Q: What surface of the target does this nanobody cover?

A: It covers a largely hydrophobic patch on a bacterial thioredoxin, made of one face of a helix and the loops beside it. All structures and outcomes here are a model's predictions, not laboratory measurements.

Q: The target sequence is: MSKSVMFFKSKSCPNCKQVEPVFNETIKHYKDNISATTVDITEDVQKAIDNGVMSVPTLIFFKDDIEVKRLTGVVPKDKIIQVIEGL

The starting nanobody is: QVQLQESGGGLVQPGGSLRLSCAASGSITSNNVVGWYRQAPGKQREPVAISFIHGLLVYAEPVKGRFTISRDNAQNKVYLQMNSLKPEDTAVYYCWLRRRGSRPLSWGQGTQVTVSS

Backbone model:
């Protein structure tokens, strides 16, 4: 039973700059229950392509290595928590 | 099923330029990711230039500043302008398209680019 989340971003993405601190703070509360990976698509575009990423920011949530949810754009902390709690 | 057809490849001297075109049989919209991959002899296919939605362009490091991806959604075309070509750019270049979600990519048949004296 594994839970993970990938956060896709780019360096010059204003919306990513809004979401990233919220995401990082939220993940701290769940560090023993969910593993988190941050991907800069300008450094690893293949991983974005392999995961069907269309835009940044994008959060992809997995349970047992199977994608169960994705959130795009600027999302509130409550929504991120809601998805994590439902995993 | 969208069909993609690349054109514009050929033999060019180092320092030369080529413009690749990709014609799609179906609509390309602003909600599609489009791009170019290449495969050199004996190597794996690698991304070259990707146009994500909302105008985000990503280039592989070896081609930054030399290659420019563009698209004309009204005419269902994708382009790759290649300047300052080097022998290491020799490869088959493939256009690709991703529609919404995690559906499999559509690929073109490829066009050969050879950079040689």
């Amino acid at each position: 039973m594994s839970k993970s989340v990938m956060f896709f971003k780019s360096k010059s993405c204003p919306n990513c700059k809004q979401v990233e601190p919220v995401f990082n703070e939220t993940i701290k509360h769940y560090k023993d229950n969910i593993s988190a990976t941050t991907v800069d698509i300008t450094e690893d575009v293949q991983k974005a392509i392999d995961n069907g990423v269309m835009s940044v920011p994008t959060l992809i949530f997995f349970k047992d290595d199977i994608e169960v949810k994705r959130l795009t754009g600027v999302v509130p902390k409550d929504k991120i928590i809601q998805v994590i709690e439902g995993l | 099923q969208v069909q993609l057809q690349e054109s514009g490849g050929g033999l060019v001297q180092p320092g030369g330029s080529l413009r690749l075109s990709c014609a799609a049989s179906g609509s390309i919209t602003s909600n599609n990711v489009v791009g170019w991959y290449r495969q050199a002899p004996g190597k794996q296919r690698e991304p070259v230039a990707i146009s994500f939605i909302h105008g985000l362009l990503v280039y592989a490091e070896p081609v930054k500043g030399r290659f420019t991806i563009s698209r004309d959604n009204a005419q269902n075309k994708v382009y790759l302008q290649m300047n300052s070509l080097k022998p290491e750019d020799t490869a088959v270049y493939y256009c690709w398209l991703r529609r919404r979600g995690s559906r499999p990519l559509s690929w073109g048949q490829g066009t050969q680019v050879t950079v040689s004296s």

Numbering runs sequentially along each chain, without an antibody scheme. The best design so far is the reference, and each round mutates it. What does V33->R do in CDR1?

A: Binder V33 rests against target M54. The mutation is strongly disfavored by the calculation, and the nanobody no longer has a reliable placement. A long, charged arginine probably cannot fit where a compact valine meets methionine.

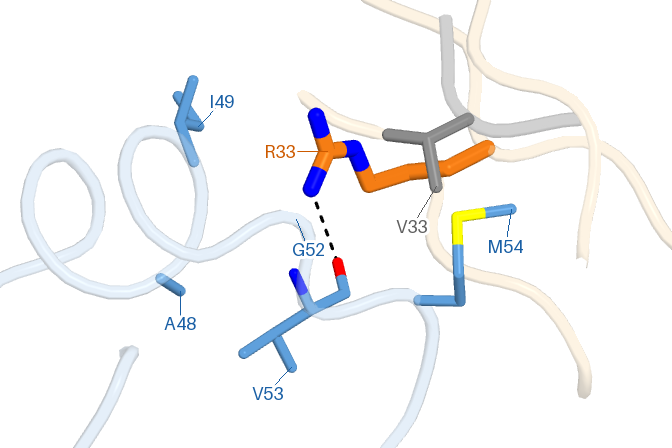
V33->R near target I49, G52 and M54, with the old side chain gray, the new one orange and target residues blue. Only one of the repeated predictions is pictured each time, with dashes for its possible hydrogen bonds; some don't hold up in repeat predictions, and the text doesn't count them.

Q: What about R98->T in CDR3?

A: Binder R98 hydrogen-bonds to the backbone of target I49 and lies against target G52 and M54. The variant is a poorer predicted binder. Threonine keeps no consistent contact with the target, likely because it is too short.

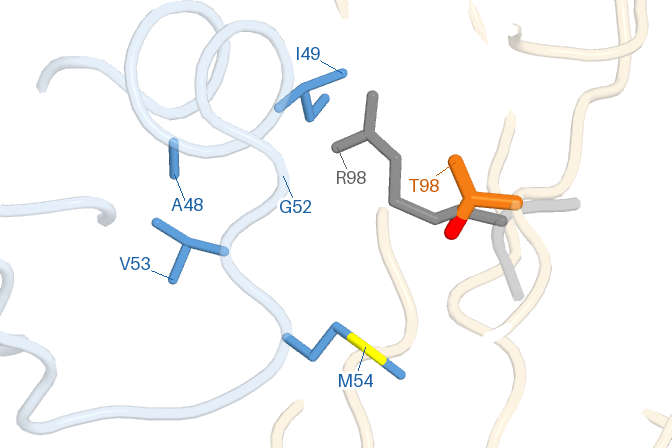
R98->T beside target I49, G52 and M54.

Q: And R98->A?

A: This replaces the same arginine, with its hydrogen bond and packing, and the modelled interaction gets weaker. Alanine only grazes target M54, and binder F52 loses contact with target V53. Again, lost reach seems the likely cause.

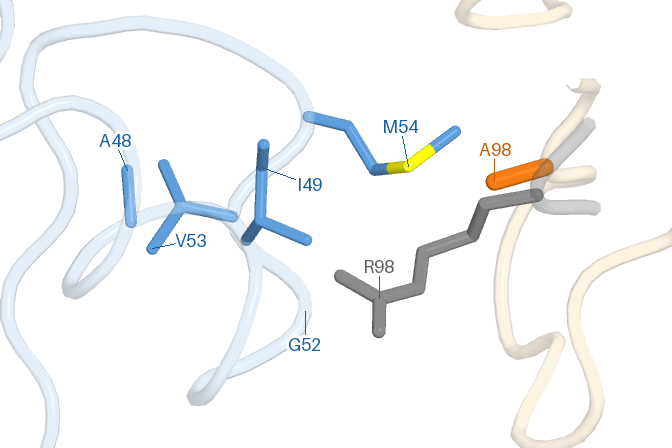
R98->A with target I49, G52, V53 and M54.

Q: What happens with F52->G in CDR2?

A: Binder F52 sits among target I41, V45, A48, V53 and M54. The variant is expected to be a much weaker binder, and no dependable bound arrangement emerges. Removing the ring presumably leaves the middle of the hydrophobic patch unfilled.

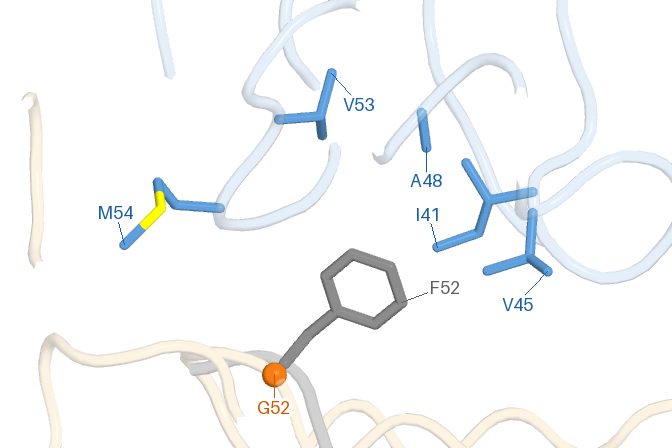
F52->G laid onto the earlier design's pose, among target I41, V45, A48, V53 and M54.

Q: How does R98->H compare?

A: The reference still has arginine spanning target I49, G52 and M54. Predicted binding is about unchanged, so arginine stays. Histidine lies against target M54 without the hydrogen bond, which suggests that enough bulk to reach the surface can stand in for that bond.

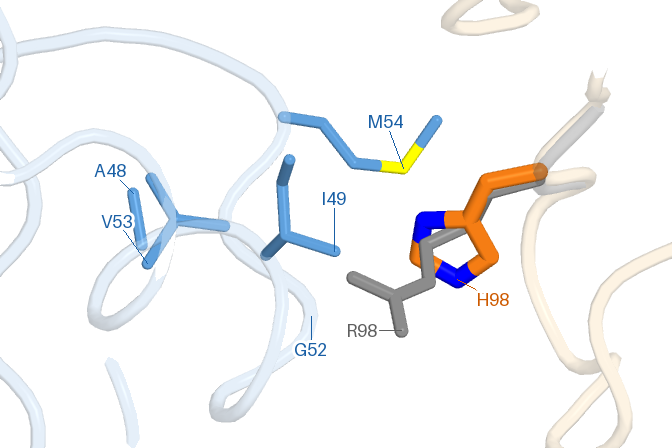
R98->H near target I49, G52 and M54.

Q: What does L56->I do?

A: Binder L56, in CDR2, leans on target I41. The calculation has no real preference, and leucine is kept. Isoleucine brushes target S10, I41 and V56, so a snug fit may matter little here.

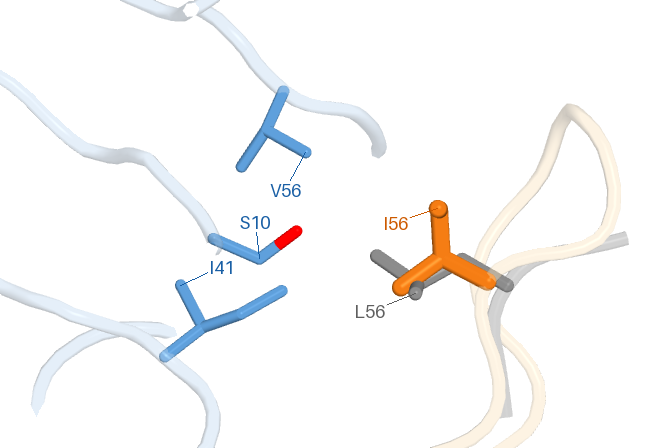
L56->I with target S10, I41 and V56.

Q: And I53->F?

A: Binder I53, also in CDR2, makes a backbone-to-backbone hydrogen bond with target M54 and packs against target M54 and S55. The variant is a far poorer predicted binder. Phenylalanine keeps those contacts, but neighboring binder F52 loses target A48 and V53. The ring may push the loop out of position.

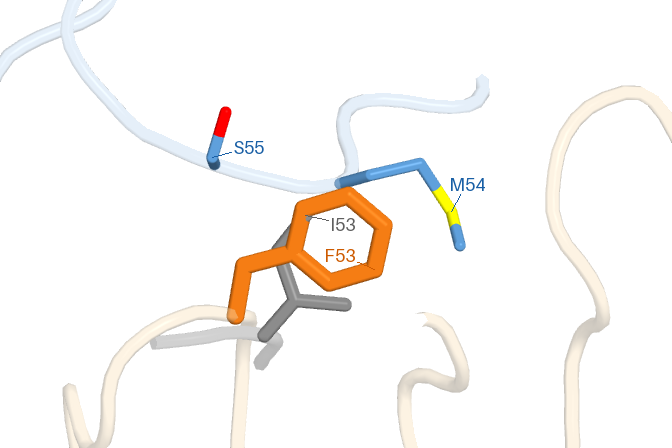
I53->F beside target M54 and S55.

Q: What about I53->W?

A: It replaces the same isoleucine against target M54 and S55, and the modelled interaction gets much weaker. The backbone bond and local packing survive, while binder F52 again loses target A48 and V53. Aromatic bulk here seems to unseat its neighbor.

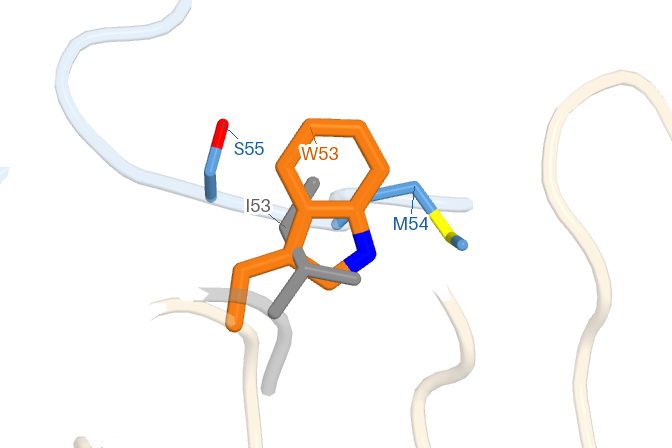
I53->W beside target M54 and S55.

Q: And I53->L?

A: Again the starting point is isoleucine on target M54 and S55. This mutation is favored by the calculation and becomes the reference. Leucine makes the same contacts, so they do not explain the gain. Moving the branch farther from the backbone may ease the fit without adding bulk.

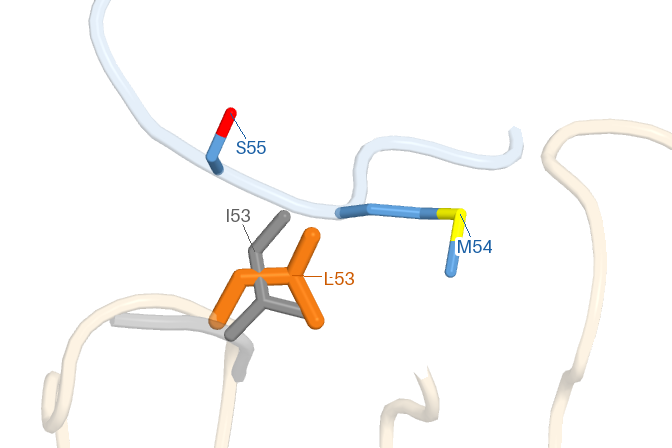
I53->L beside target M54 and S55.

Q: What does F52->H do?

A: Binder F52 fills the space between target I41, V45, A48, V53 and M54. The histidine variant is strongly disfavored by the calculation and finds no convincing docked position. A ring alone is evidently not enough: this one is probably too polar or too small for these surroundings.

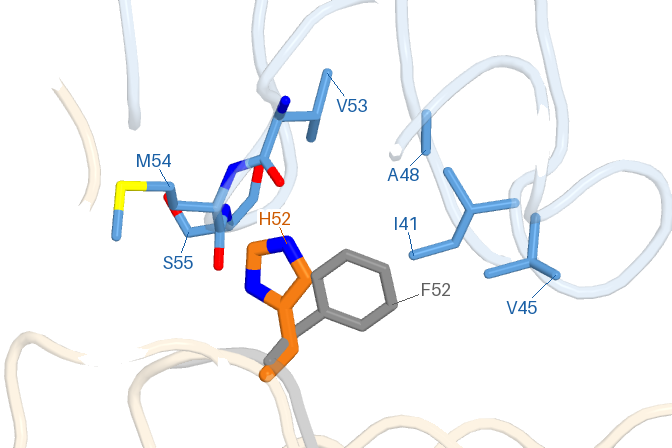
F52->H laid onto the earlier design's pose, near target I41, V45, A48, V53 and M54.

Q: How does V58->S fare?

A: Binder V58, in CDR2, covers target I41, T42 and V45. The variant is expected to be a much weaker binder. Serine only skims those residues, and binder F52 loses target V45. Valine likely both shields this nonpolar spot and supports the phenylalanine.

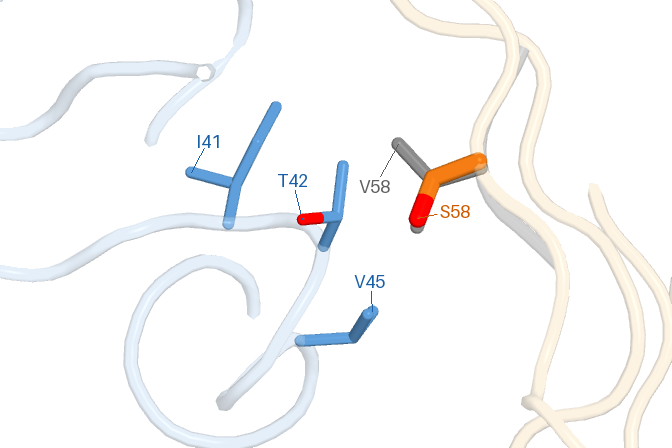
V58->S facing target I41, T42 and V45.

Q: What about N31->G?

A: Binder N31, in CDR1, has only a glancing contact with target M54. The modelled interaction stays about level, and the mutation is not carried forward. Glycine is just as marginal, although binder P47 gains contact with target Q46. The asparagine side chain probably contributes little.

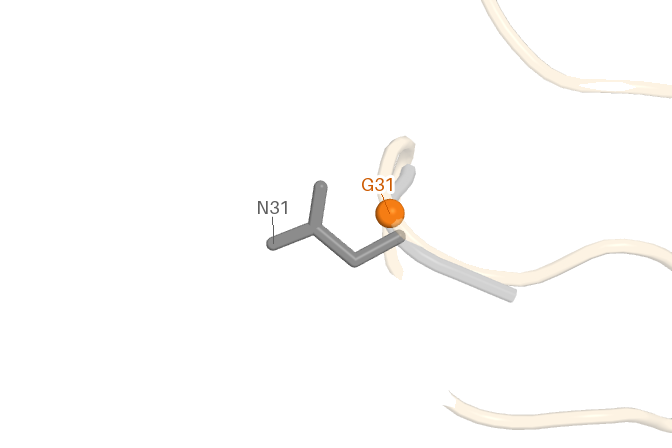
N31->G, with no target residue close enough to be drawn.

Q: And R98->V?

A: In the current reference, binder R98 bonds to the backbone of target I49 and rests on target G52. The variant is a poorer predicted binder. Valine scarcely reaches target M54. Together with threonine and alanine, it suggests that short side chains fail to span this gap, whether polar or not.

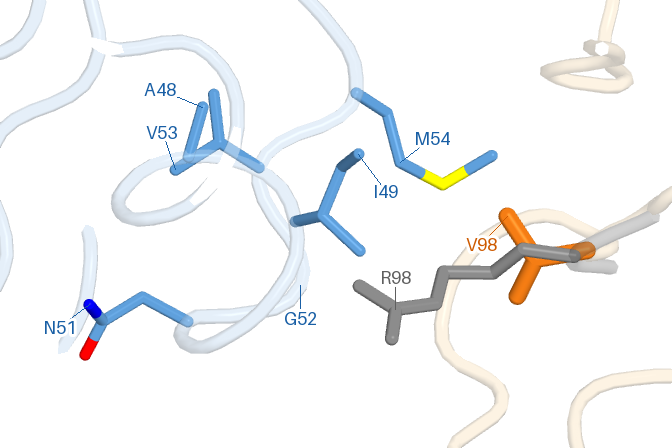
R98->V near target I49, G52 and M54.

Q: What happens with V33->A?

A: Binder V33 sits against target M54, and the mutation is disfavored by the calculation. Alanine makes only faint contact there. Binder P47 gains target Q46, but binder F52 loses target A48. With arginine also disfavored, the position appears to suit a medium-sized nonpolar group.

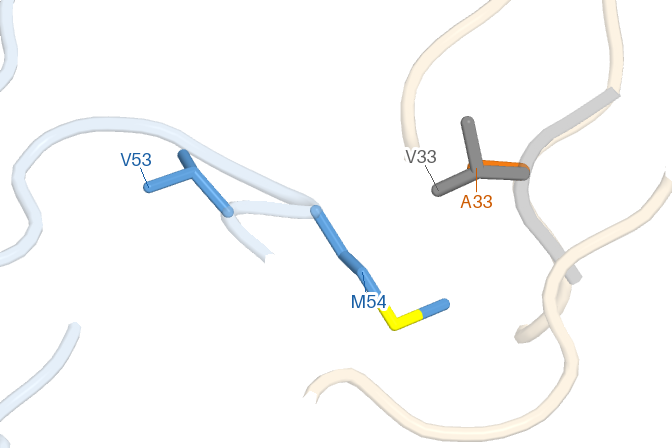
V33->A with target V53 and M54.

Q: What does G101->A do in CDR3?

A: Binder G101 hardly meets target M54. The variant is a better predicted binder and becomes the reference. Alanine settles against target G52 and M54. Its methyl group probably fills a small gap, and it may also make the loop less flexible.

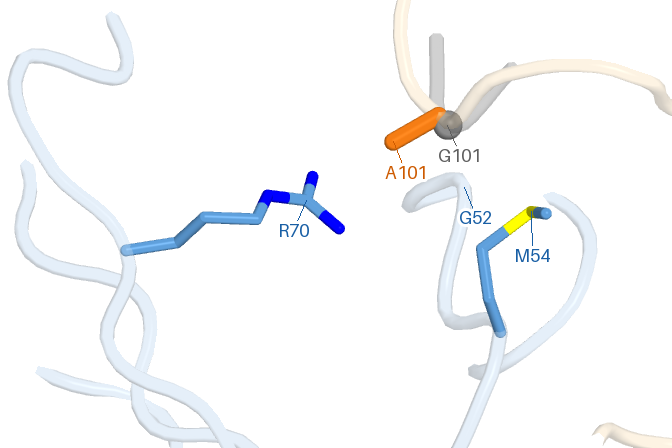
G101->A near target G52, M54 and R70.

Q: And L56->E?

A: Binder L56 still rests on target I41. The variant is expected to bind about as well, so leucine remains. Glutamate hydrogen-bonds to target S10 and S12 and packs against target V56. The new bonds may only offset the lost leucine contact and the cost of stripping water from a charge.

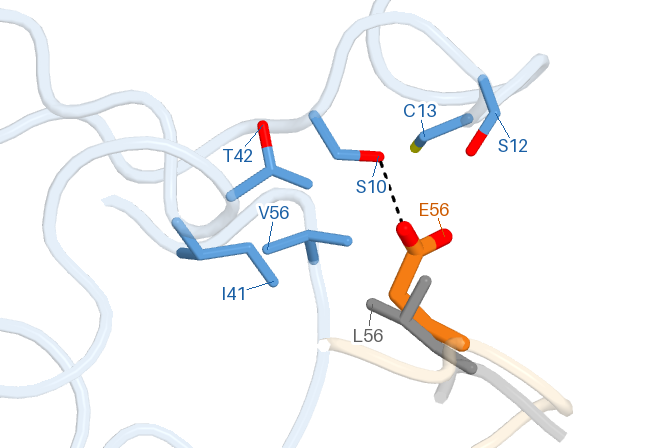
L56->E near target S10, S12, I41 and V56.

Q: What about I50->V?

A: Binder I50, in CDR2, lies across target V45 and I49 on the helix. The modelled interaction gets stronger, and this variant becomes the reference. Valine keeps both contacts, while binder A101 gains target R70. Trimming one carbon may let the nanobody seat a little differently, bringing CDR3 closer.

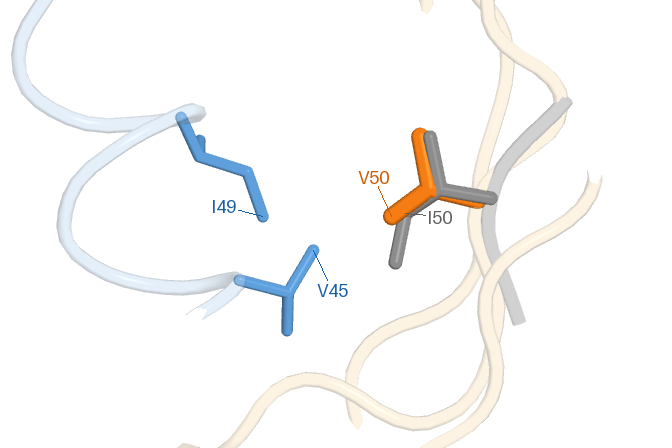
I50->V against target V45 and I49.

Q: How does L53->F fare?

A: Binder L53 has the backbone bond to target M54 and packs against target M54 and S55. The variant is expected to be a weaker binder, so leucine stays. Phenylalanine keeps the bond and target S55 but loses its packing against target M54. Binder F52 also loses target V53, and binder A101 loses target R70. As before, an aromatic ring here seems to disturb the wider fit.

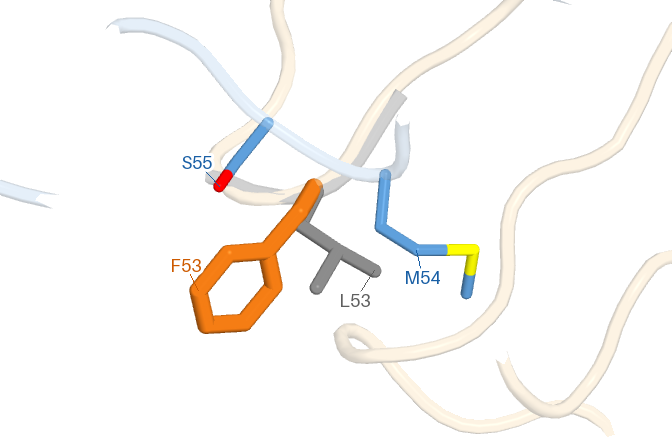
L53->F beside target M54 and S55.

Q: Which design comes out best overall?

A: The one carrying I50->V/I53->L/G101->A. It is a far better predicted binder than the start, with a confidently modelled interface.

Its sequence is: QVQLQESGGGLVQPGGSLRLSCAASGSITSNNVVGWYRQAPGKQREPVAVSFLHGLLVYAEPVKGRFTISRDNAQNKVYLQMNSLKPEDTAVYYCWLRRRASRPLSWGQGTQVTVSS

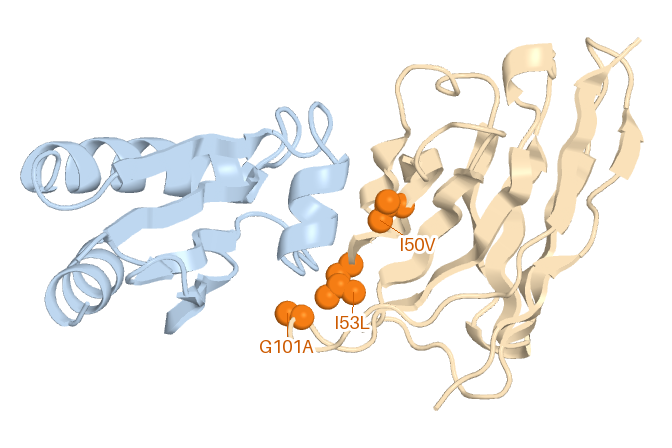
The final complex, with the target pale blue, the binder pale orange and side chains that differ from the start as orange spheres.

Q: What does this target want from a binder?

A: The predictions favor close-fitting nonpolar cover for target I41, V45, A48, I49, V53 and M54. Binder F52 is central, supported by V58 over target I41, T42 and V45 and by V33 against target M54. Valine is preferred to isoleucine at binder position 50, and leucine does best at 53, where the backbone bonds to target M54.

In CDR3, the predictions favor a side chain with reach at 98, either arginine or histidine, and alanine over glycine at 101, which finishes against target R70. Binder Y37 bonds to target Q46, and Y37, P47 and W96 all cover target I49, though none of these binder residues is mutated here. Binder positions 31 and 56 tolerate the changes tried.

The calculations argue against aromatic rings at binder position 53, glycine or histidine at 52, serine at 58, arginine or alanine at 33, and short side chains at 98. The favored changes are small adjustments of nonpolar shape that leave F52 seated in the patch.